# Minibinder mutations against phosphatase NudJ

The target is phosphatase NudJ from Pseudomonadota.

Target sequence: MSPANAAVHTTVATVVERDGKVLMVEERATEPDASTTVWNQPAGHWESGESLIAAAQRETLEETGWQVEITYLLGIYTFVAPNGDSYCRVCFAAKPIQQLSSRLDPDILRADWLDPRSVLQQPDCWRSHLVGRAIKDYLDGKRYPLEIVQEDPMLSPFNYSV

Starting minibinder: MTERERDERARRRLEFLLAYSRKALRRARRLAAAGPGNWTEEDRRFLRRRRRVVERLLGEPAPPELSTKEVLEQFIARLERELAEVNRR

Folding the sequences together gives this model.
Amino acid sequence: MSPANAAVHTTVATVVERDGKVLMVEERATEPDASTTVWNQPAGHWESGESLIAAAQRETLEETGWQVEITYLLGIYTFVAPNGDSYCRVCFAAKPIQQLSSRLDPDILRADWLDPRSVLQQPDCWRSHLVGRAIKDYLDGKRYPLEIVQEDPMLSPFNYSV
Amino acid sequence: MTERERDERARRRLEFLLAYSRKALRRARRLAAAGPGNWTEEDRRFLRRRRRVVERLLGEPAPPELSTKEVLEQFIARLERELAEVNRR
């Protein structure tokens, strides 16, 4: 089909770390066999009128119930999905502040703190190769200052951290 | 943990949820003003998702007759009352 049918997506994701563990969500695969489940970082689409940092905090709250403080930019990752759509995933590191609800989004089966090294050893469980790339970059100590993410000044400072 | 520390944690939670909810309300108000005939599928998804998040934070479904805008308005009012109470202590 023509390029006019391919979509471009911007998503945000967080590597939320606590005591050497990382917060992961288990969700159903989007493959034809939806009976399988996969692990992902808390993640979702950037929304109109919202800063990237606010989006990362929002998706983490919505998927896991955790309020988090975004600490640094981990990386910006692109890939082309099997359906031909392009994704730009802006991944941040974060630390947990508090869990505001233990109830999960209906699309999220579990939220757990996992050993990042164990996650790296199980690539068949990843939603996409970006799951492992983010974990590896985190363990390798990659970090970029948040100031590199320069938001449109017309956006309200909806930074959810205090 | 001291009473002061508990109050500060509660204040941080309330201020965070107020910022979240007020941002959502601004968009919900714009959508209400535009009317449902002008909503995209993304707009409908936004309204459903925000309603569901509030319901999870409250631990109960919102009344079905309330719009997402109205659900957000009531949630914000509740959070404002709670924050005022924390600030009085």
């Amino acid at each position: 089909m023509s390029p006019a049918n391919a979509a471009v997506h911007t998503t945000v994701a967080t590597v939320v770390e606590r005591d050497g563990k990382v917060l992961m969500v288990e969700e159903r695969a989007t493959e034809p066999d939806a009976s399988t489940t996969v692990w992902n970082q808390p993640a979702g689409h950037w929304e109109s009128g919202e800063s990237l940092i606010a989006a990362a905090q929002r998706e983490t709250l919505e998927e896991t119930g955790w309020q988090v403080e975004i600490t640094y930019l981990l990386g910006i990752y692109t890939f082309v999905a099997p359906n031909g759509d392009s994704y730009c995933r802006v991944c941040f590191a974060a630390k947990p502040i508090q869990q505001l609800s233990s109830r999960l989004d209906p699309d999220i089966l579990r939220a757990d703190w996992l050993d990042p090294r164990s996650v790296l050893q199980q690539p068949d469980c990843w939603r996409s190769h970006l799951v492992g790339r983010a974990i590896k970059d985190y363990l390798d100590g990659k970090r970029y200052p948040l100031e590199i993410v320069q938001e449109d000044p017309m956006l309200s400072p909806f930074n959810y951290s205090v | 943990m001291t009473e002061r520390e508990r109050d500060e944690r509660a204040r941080r939670r309330l201020e965070f949820l107020l910022a979240y909810s007020r941002k959502a309300l601004r968009r919900a108000r714009r959508l209400a003003a535009a009317g449902p005939g002008n909503w995209t599928e993304e707009d409908r998804r936004f309204l459903r998702r925000r309603r569901r998040v509030v319901e999870r934070l409250l631990g109960e479904p919102a009344p079905p007759e309330l719009s997402t805008k109205e659900v957000l308005e009531q949630f914000i009012a509740r959070l404002e009352r709670e924050l005022a109470e924390v600030n009085r202590r």

All structures and binding effects here are computed predictions, not measurements.

## Trial 1

Problem: Claim: R13L improves predicted binding over the parent sequence, the best design so far. Agree or disagree?

Solution: Disagree; it is predicted to bind far worse. In the binder's first helix, R13 rests against target L100. Leucine keeps that contact and adds target Q67, but binder F16 loses L100 and binder R9 loses its hydrogen bond to target Q98. The long, charged arginine may hold this patch together better.

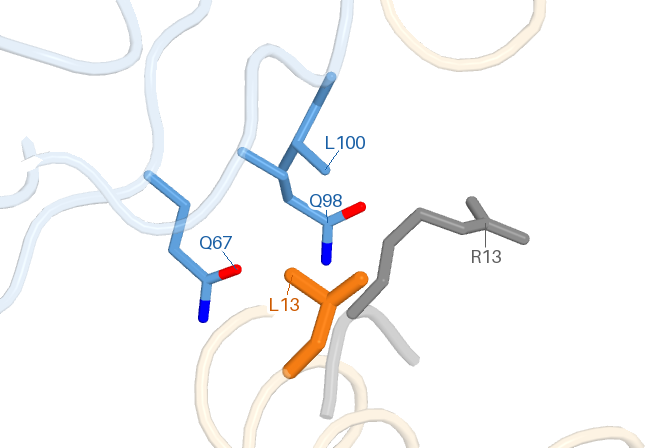
R13L near target Q67, Q98 and L100, with the old side chain gray, the new one orange and target residues blue. Dashes in these pictures mark polar contacts in a single prediction; some don't hold up in repeat predictions, and the text doesn't count them.

## Trial 2

Problem: Is any binding penalty predicted from K23S?

Solution: None; it is a bonus, and K23S joins the parent sequence. K23, in the first helix, hydrogen-bonds to the backbone of target G49 and touches E50 and F158. Serine makes no lasting contact, so the contacts do not explain the gain.

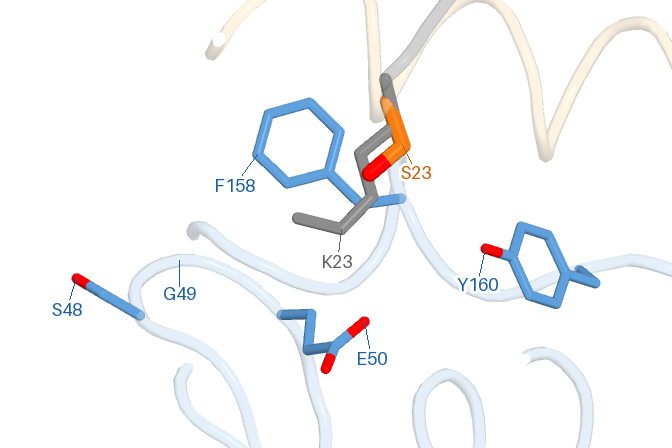
K23S near target G49, E50 and F158.

## Trial 3

Problem: Would V53F help or hurt the modelled interaction?

Solution: Hurt. In the second helix, V53 touches target E62, and phenylalanine also reaches L61. However, binder A19 and Y20 lose target Y160 and R58, respectively. The ring may unsettle its neighbors in this particular sequence.

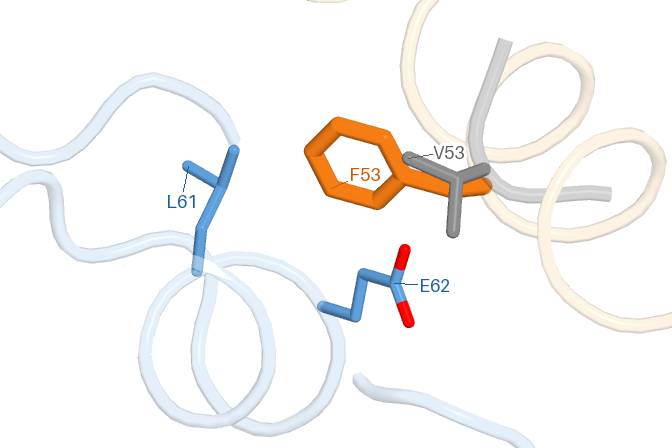
V53F beside target L61 and E62.

## Trial 4

Problem: Could you say whether R27H+R56Y is favorable for predicted binding?

Solution: No, it is strongly unfavorable. In the first helix, H27 gives up arginine's salt bridge to target E47. In the second, R56 hydrogen-bonds to the backbone of target E62 and lies along the R103–D105 loop, whereas tyrosine retains only L104. Either loss could be responsible.

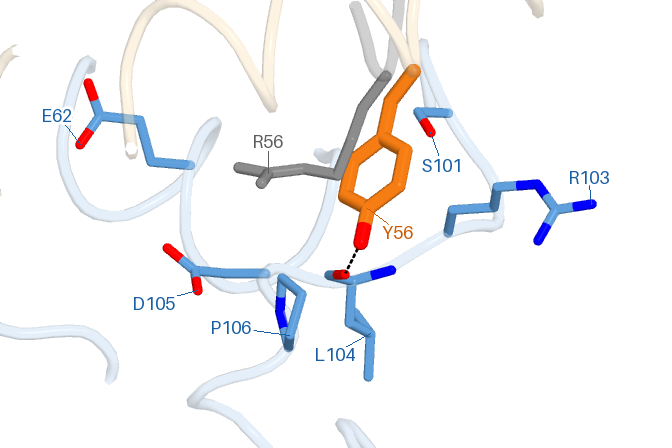
R56Y beside target E62, R103, L104 and D105.

## Trial 5

Problem: Does A28T make this a better predicted binder?

Solution: No, it is about the same, and alanine stays. Neither residue at this first-helix position keeps contact with the target, which may explain the indifference.

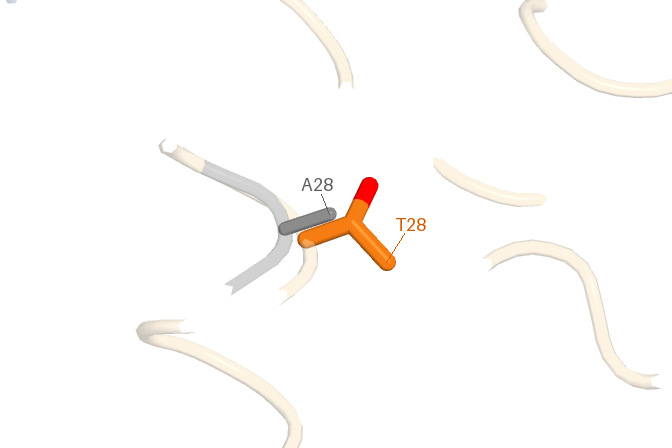
A28T, with no target residue close enough to draw.

## Trial 6

Problem: Claim: R9K+R56S is a better predicted binder than the parent sequence. Agree or disagree?

Solution: Disagree; it is predicted to bind worse. K9, in the first helix, preserves the backbone hydrogen bond with target Q98. S56 trades arginine's contacts with target E62 and R103–D105 for a hydrogen bond to S101. Serine may be too short, though its effect is not isolated.

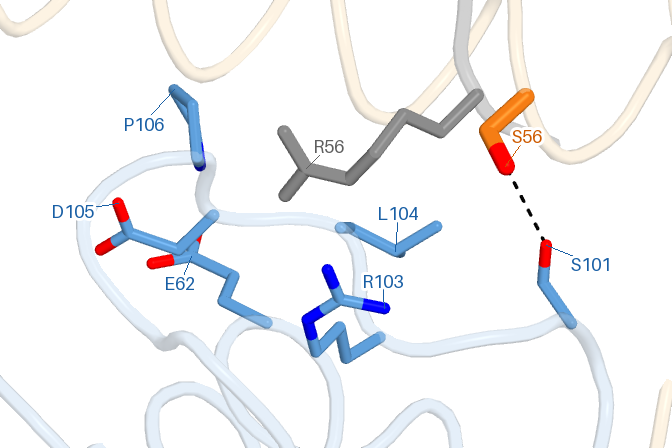
R56S near target E62, S101 and R103–D105.

## Trial 7

Problem: Is any binding penalty predicted from F46V+R50E?

Solution: Yes, a large one. Both sit in the second helix, where residue 46 only grazes target E47 before and after. R50 forms salt bridges with target E47 and E62, and glutamate loses them. Placing a negative charge near these acids is the likelier cause.

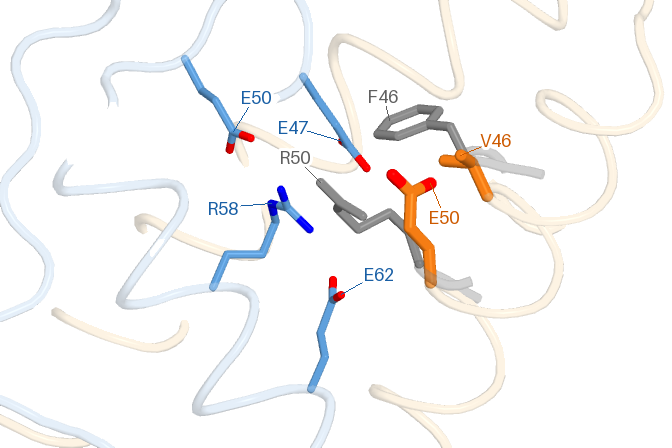
R50E and F46V near target E47, R58 and E62.

## Trial 8

Problem: Would R13F+L17I help or hurt the modelled interaction?

Solution: Hurt, badly. Both first-helix positions still touch target L100, so the contacts say little. As in trial 1, a hydrophobic replacement for R13 accompanies a steep drop, although isoleucine may contribute.

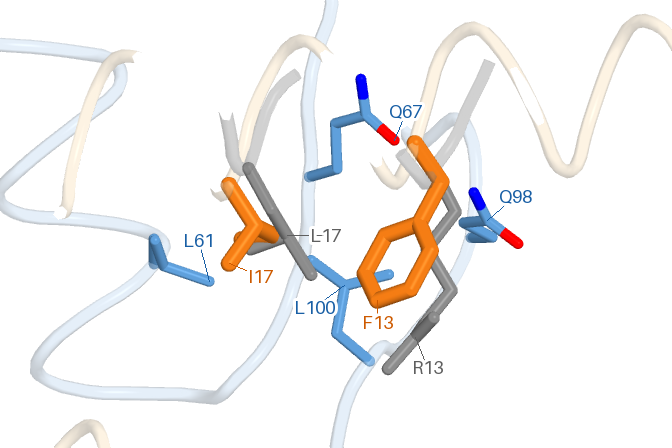
R13F and L17I near target Q98 and L100.

## Trial 9

Problem: Could you say whether F16Y+R56N is favorable for predicted binding?

Solution: Yes, favorable, and both enter the parent sequence. In the first helix, F16 lies against target L61, Q67 and L100. Tyrosine keeps Q67, shifts toward Q57, F158 and N159, and hydrogen-bonds to the V68 backbone. N56 loses arginine's bond to target E62 but still touches R103 and makes a backbone hydrogen bond with S101. The new polar contacts may help, but neither mutation can be credited alone.

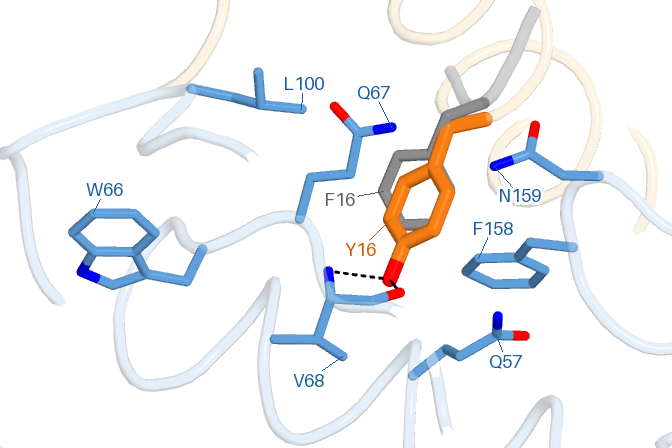
F16Y among target Q57, Q67, V68, F158 and N159.

## Trial 10

Problem: Does Y16K+R49Y make this a better predicted binder?

Solution: No, a far worse one, with no reliable placement on the target. The pair removes both the ring at binder position 16 and second-helix R49, which bridges to target E59, E62, E63 and D105. Either could be an important anchor.

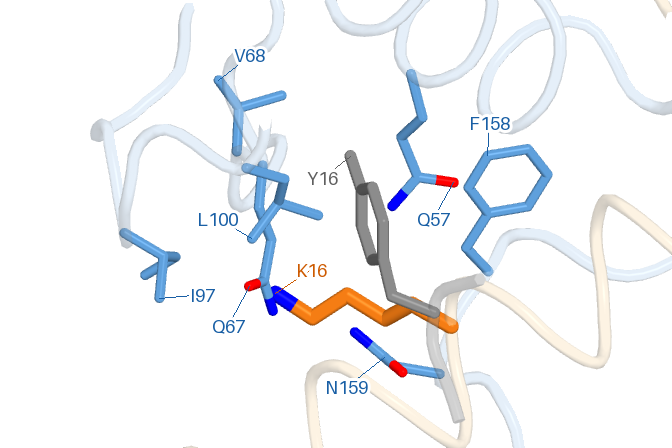
Y16K laid onto the parent's pose, near target Q57, Q67, V68 and F158.

## Trial 11

Problem: Claim: L17V is a better predicted binder than the parent sequence. Agree or disagree?

Solution: Disagree; it is about equal, and leucine stays. Binder L17 leans on target L100, which the shorter valine only brushes. That contact appears to contribute little.

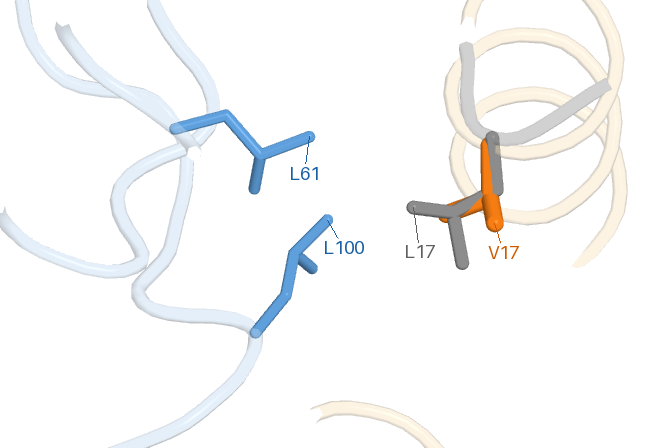
L17V near target L61 and L100.

## Trial 12

Problem: Is any binding penalty predicted from P36G+V53F?

Solution: None; it is a bonus, and both join the parent sequence. Binder loop position 36 has no stable target contact with either residue, while F53 again adds target L61 to E62. The pose shifts: binder Y16 gains target L61 but loses its bond to V68, and binder R13 hydrogen-bonds to the L100 backbone. V53F alone hurt in trial 3, so the flexible glycine or the mutations adopted since may accommodate the ring.

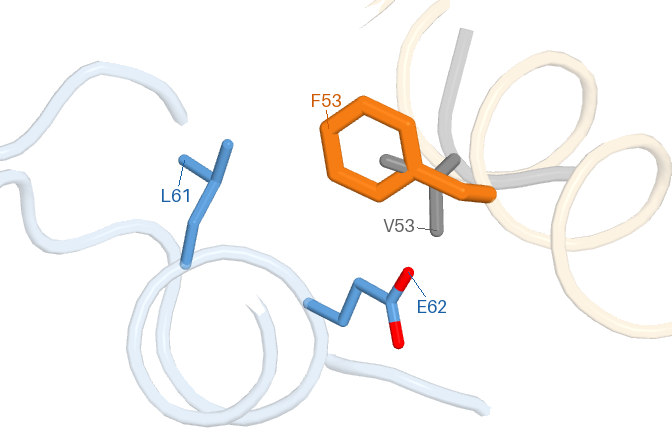
V53F against target L61 and E62.

## Trial 13

Problem: Would Y16Q+F53K help or hurt the modelled interaction?

Solution: Hurt, severely, and the binder's position becomes uncertain. In the parent sequence, both rings touch target L61, and Y16 also meets Q67, L100, F158 and Y160. Flexible polar side chains probably cover this largely hydrophobic surface poorly.

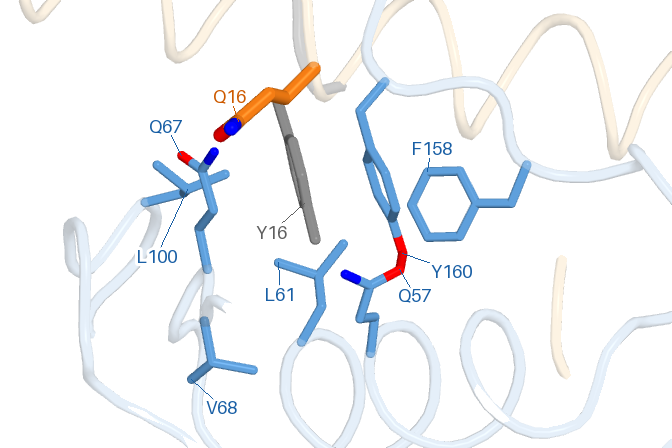
Y16Q laid onto the parent's pose, near target L61, Q67, L100, F158 and Y160.

## Trial 14

Problem: Could you say whether N56L+L57H is favorable for predicted binding?

Solution: No, it is very unfavorable. Binder N56 now hydrogen-bonds to the backbone of target R103 and L104; leucine touches both, but its side chain cannot form such bonds. Next door, H57 keeps the backbone bond with target R103. Losing the amide is a plausible cause, though not isolated.

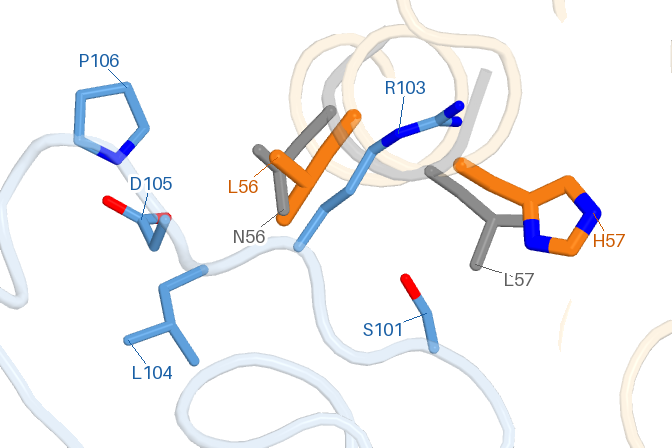
N56L and L57H along target R103–P106.

## Trial 15

Problem: Does R13Q+R50I make this a better predicted binder?

Solution: No, a much worse one. Q13 touches target Q98 and L100 but lacks arginine's bond to the L100 backbone. I50 forfeits the salt bridges to target E47 and E62. Both losses may matter.

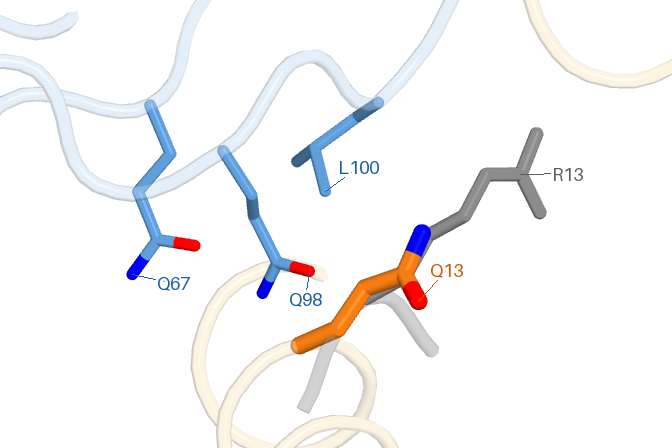
R13Q near target Q67, Q98 and L100.

## Trial 16

Problem: Claim: Y16F+R30E is a better predicted binder than the parent sequence. Agree or disagree?

Solution: Disagree; it is predicted to bind far worse. F16 keeps tyrosine's contacts except target F158, and binder R27 and E42 lose their bonds to the target S48 backbone. First-helix position 30 holds no contact either way, but its charge reversal could disfavor approach to an acidic surface. The missing hydroxyl therefore cannot take sole blame.

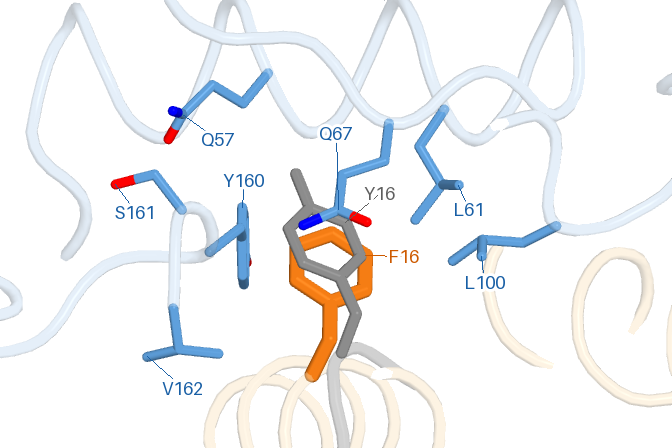
Y16F among target L61, Q67, L100 and Y160.

## Trial 17

Problem: Is any binding penalty predicted from Y16L?

Solution: Yes, a penalty. Leucine retains target Q67, L100 and Y160 but misses L61 and F158, and binder Y20 also loses L61. This single mutation suggests that the site benefits from tyrosine's reach.

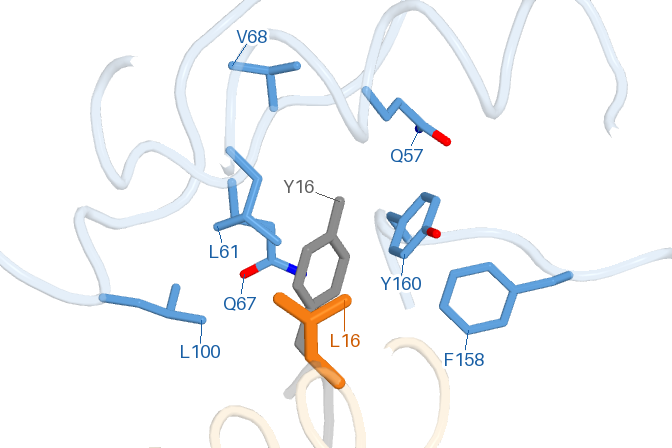
Y16L among target L61, Q67, L100, F158 and Y160.

## Trial 18

Problem: Would R9D+N56E help or hurt the modelled interaction?

Solution: Hurt, considerably. D9 scarcely meets target Q98, losing the backbone hydrogen bond. E56 touches target L104 and P106 but loses asparagine's bonds to the loop backbone. Glutamate's side chain cannot donate those bonds and may be repelled by target D105, though either mutation could drive the drop.

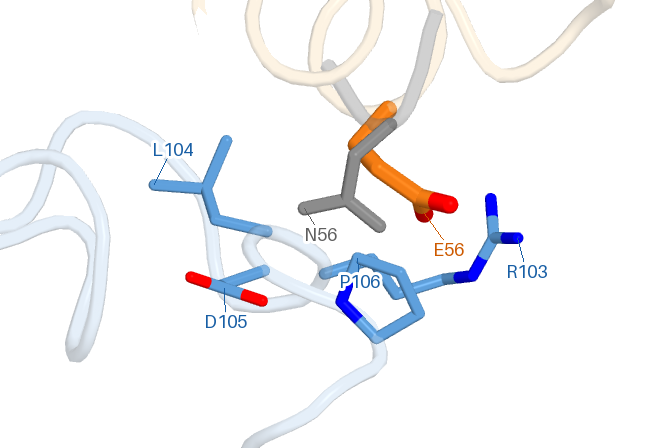
N56E beside target R103–P106.

## What NudJ wants from a binder

The best design carries F16Y, K23S, P36G, V53F and R56N. It is predicted to bind far better than the start, with a confidently modelled interface.

Final sequence: MTERERDERARRRLEYLLAYSRSALRRARRLAAAGGGNWTEEDRRFLRRRRRFVENLLGEPAPPELSTKEVLEQFIARLERELAEVNRR

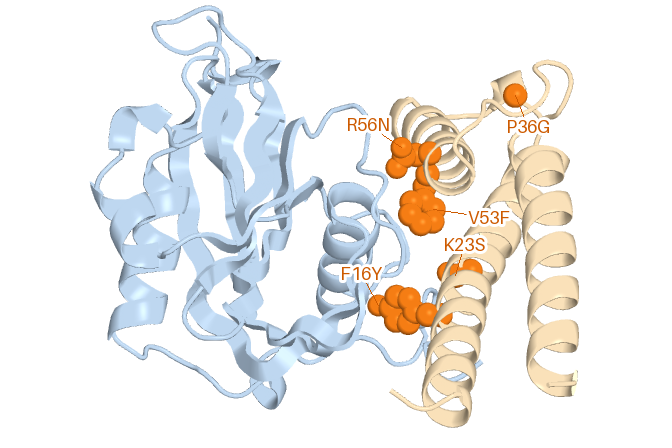
The final complex, with the target pale blue, the binder pale orange and side chains that differ from the start as orange spheres.

The predictions favor aromatic side chains around target L61: tyrosine at binder position 16, Y20 beside it and, in the final context only, F53. They favor arginine facing the target's acids, with binder R49 at E59 and E62, R50 at E47 and E62, and the untested R52 at D105 and D107. Target backbone contacts suit binder R13 at L100 and N56 at R103 and L104. Serine is preferred to lysine at binder position 23, while 17 and 28 tolerate the modest changes tried.

The predictions argue against hydrophobic replacements for binder R13, smaller or nonaromatic residues at 16, and swapping arginines for acidic residues. Much of this evidence comes from paired mutations, so individual contributions remain uncertain.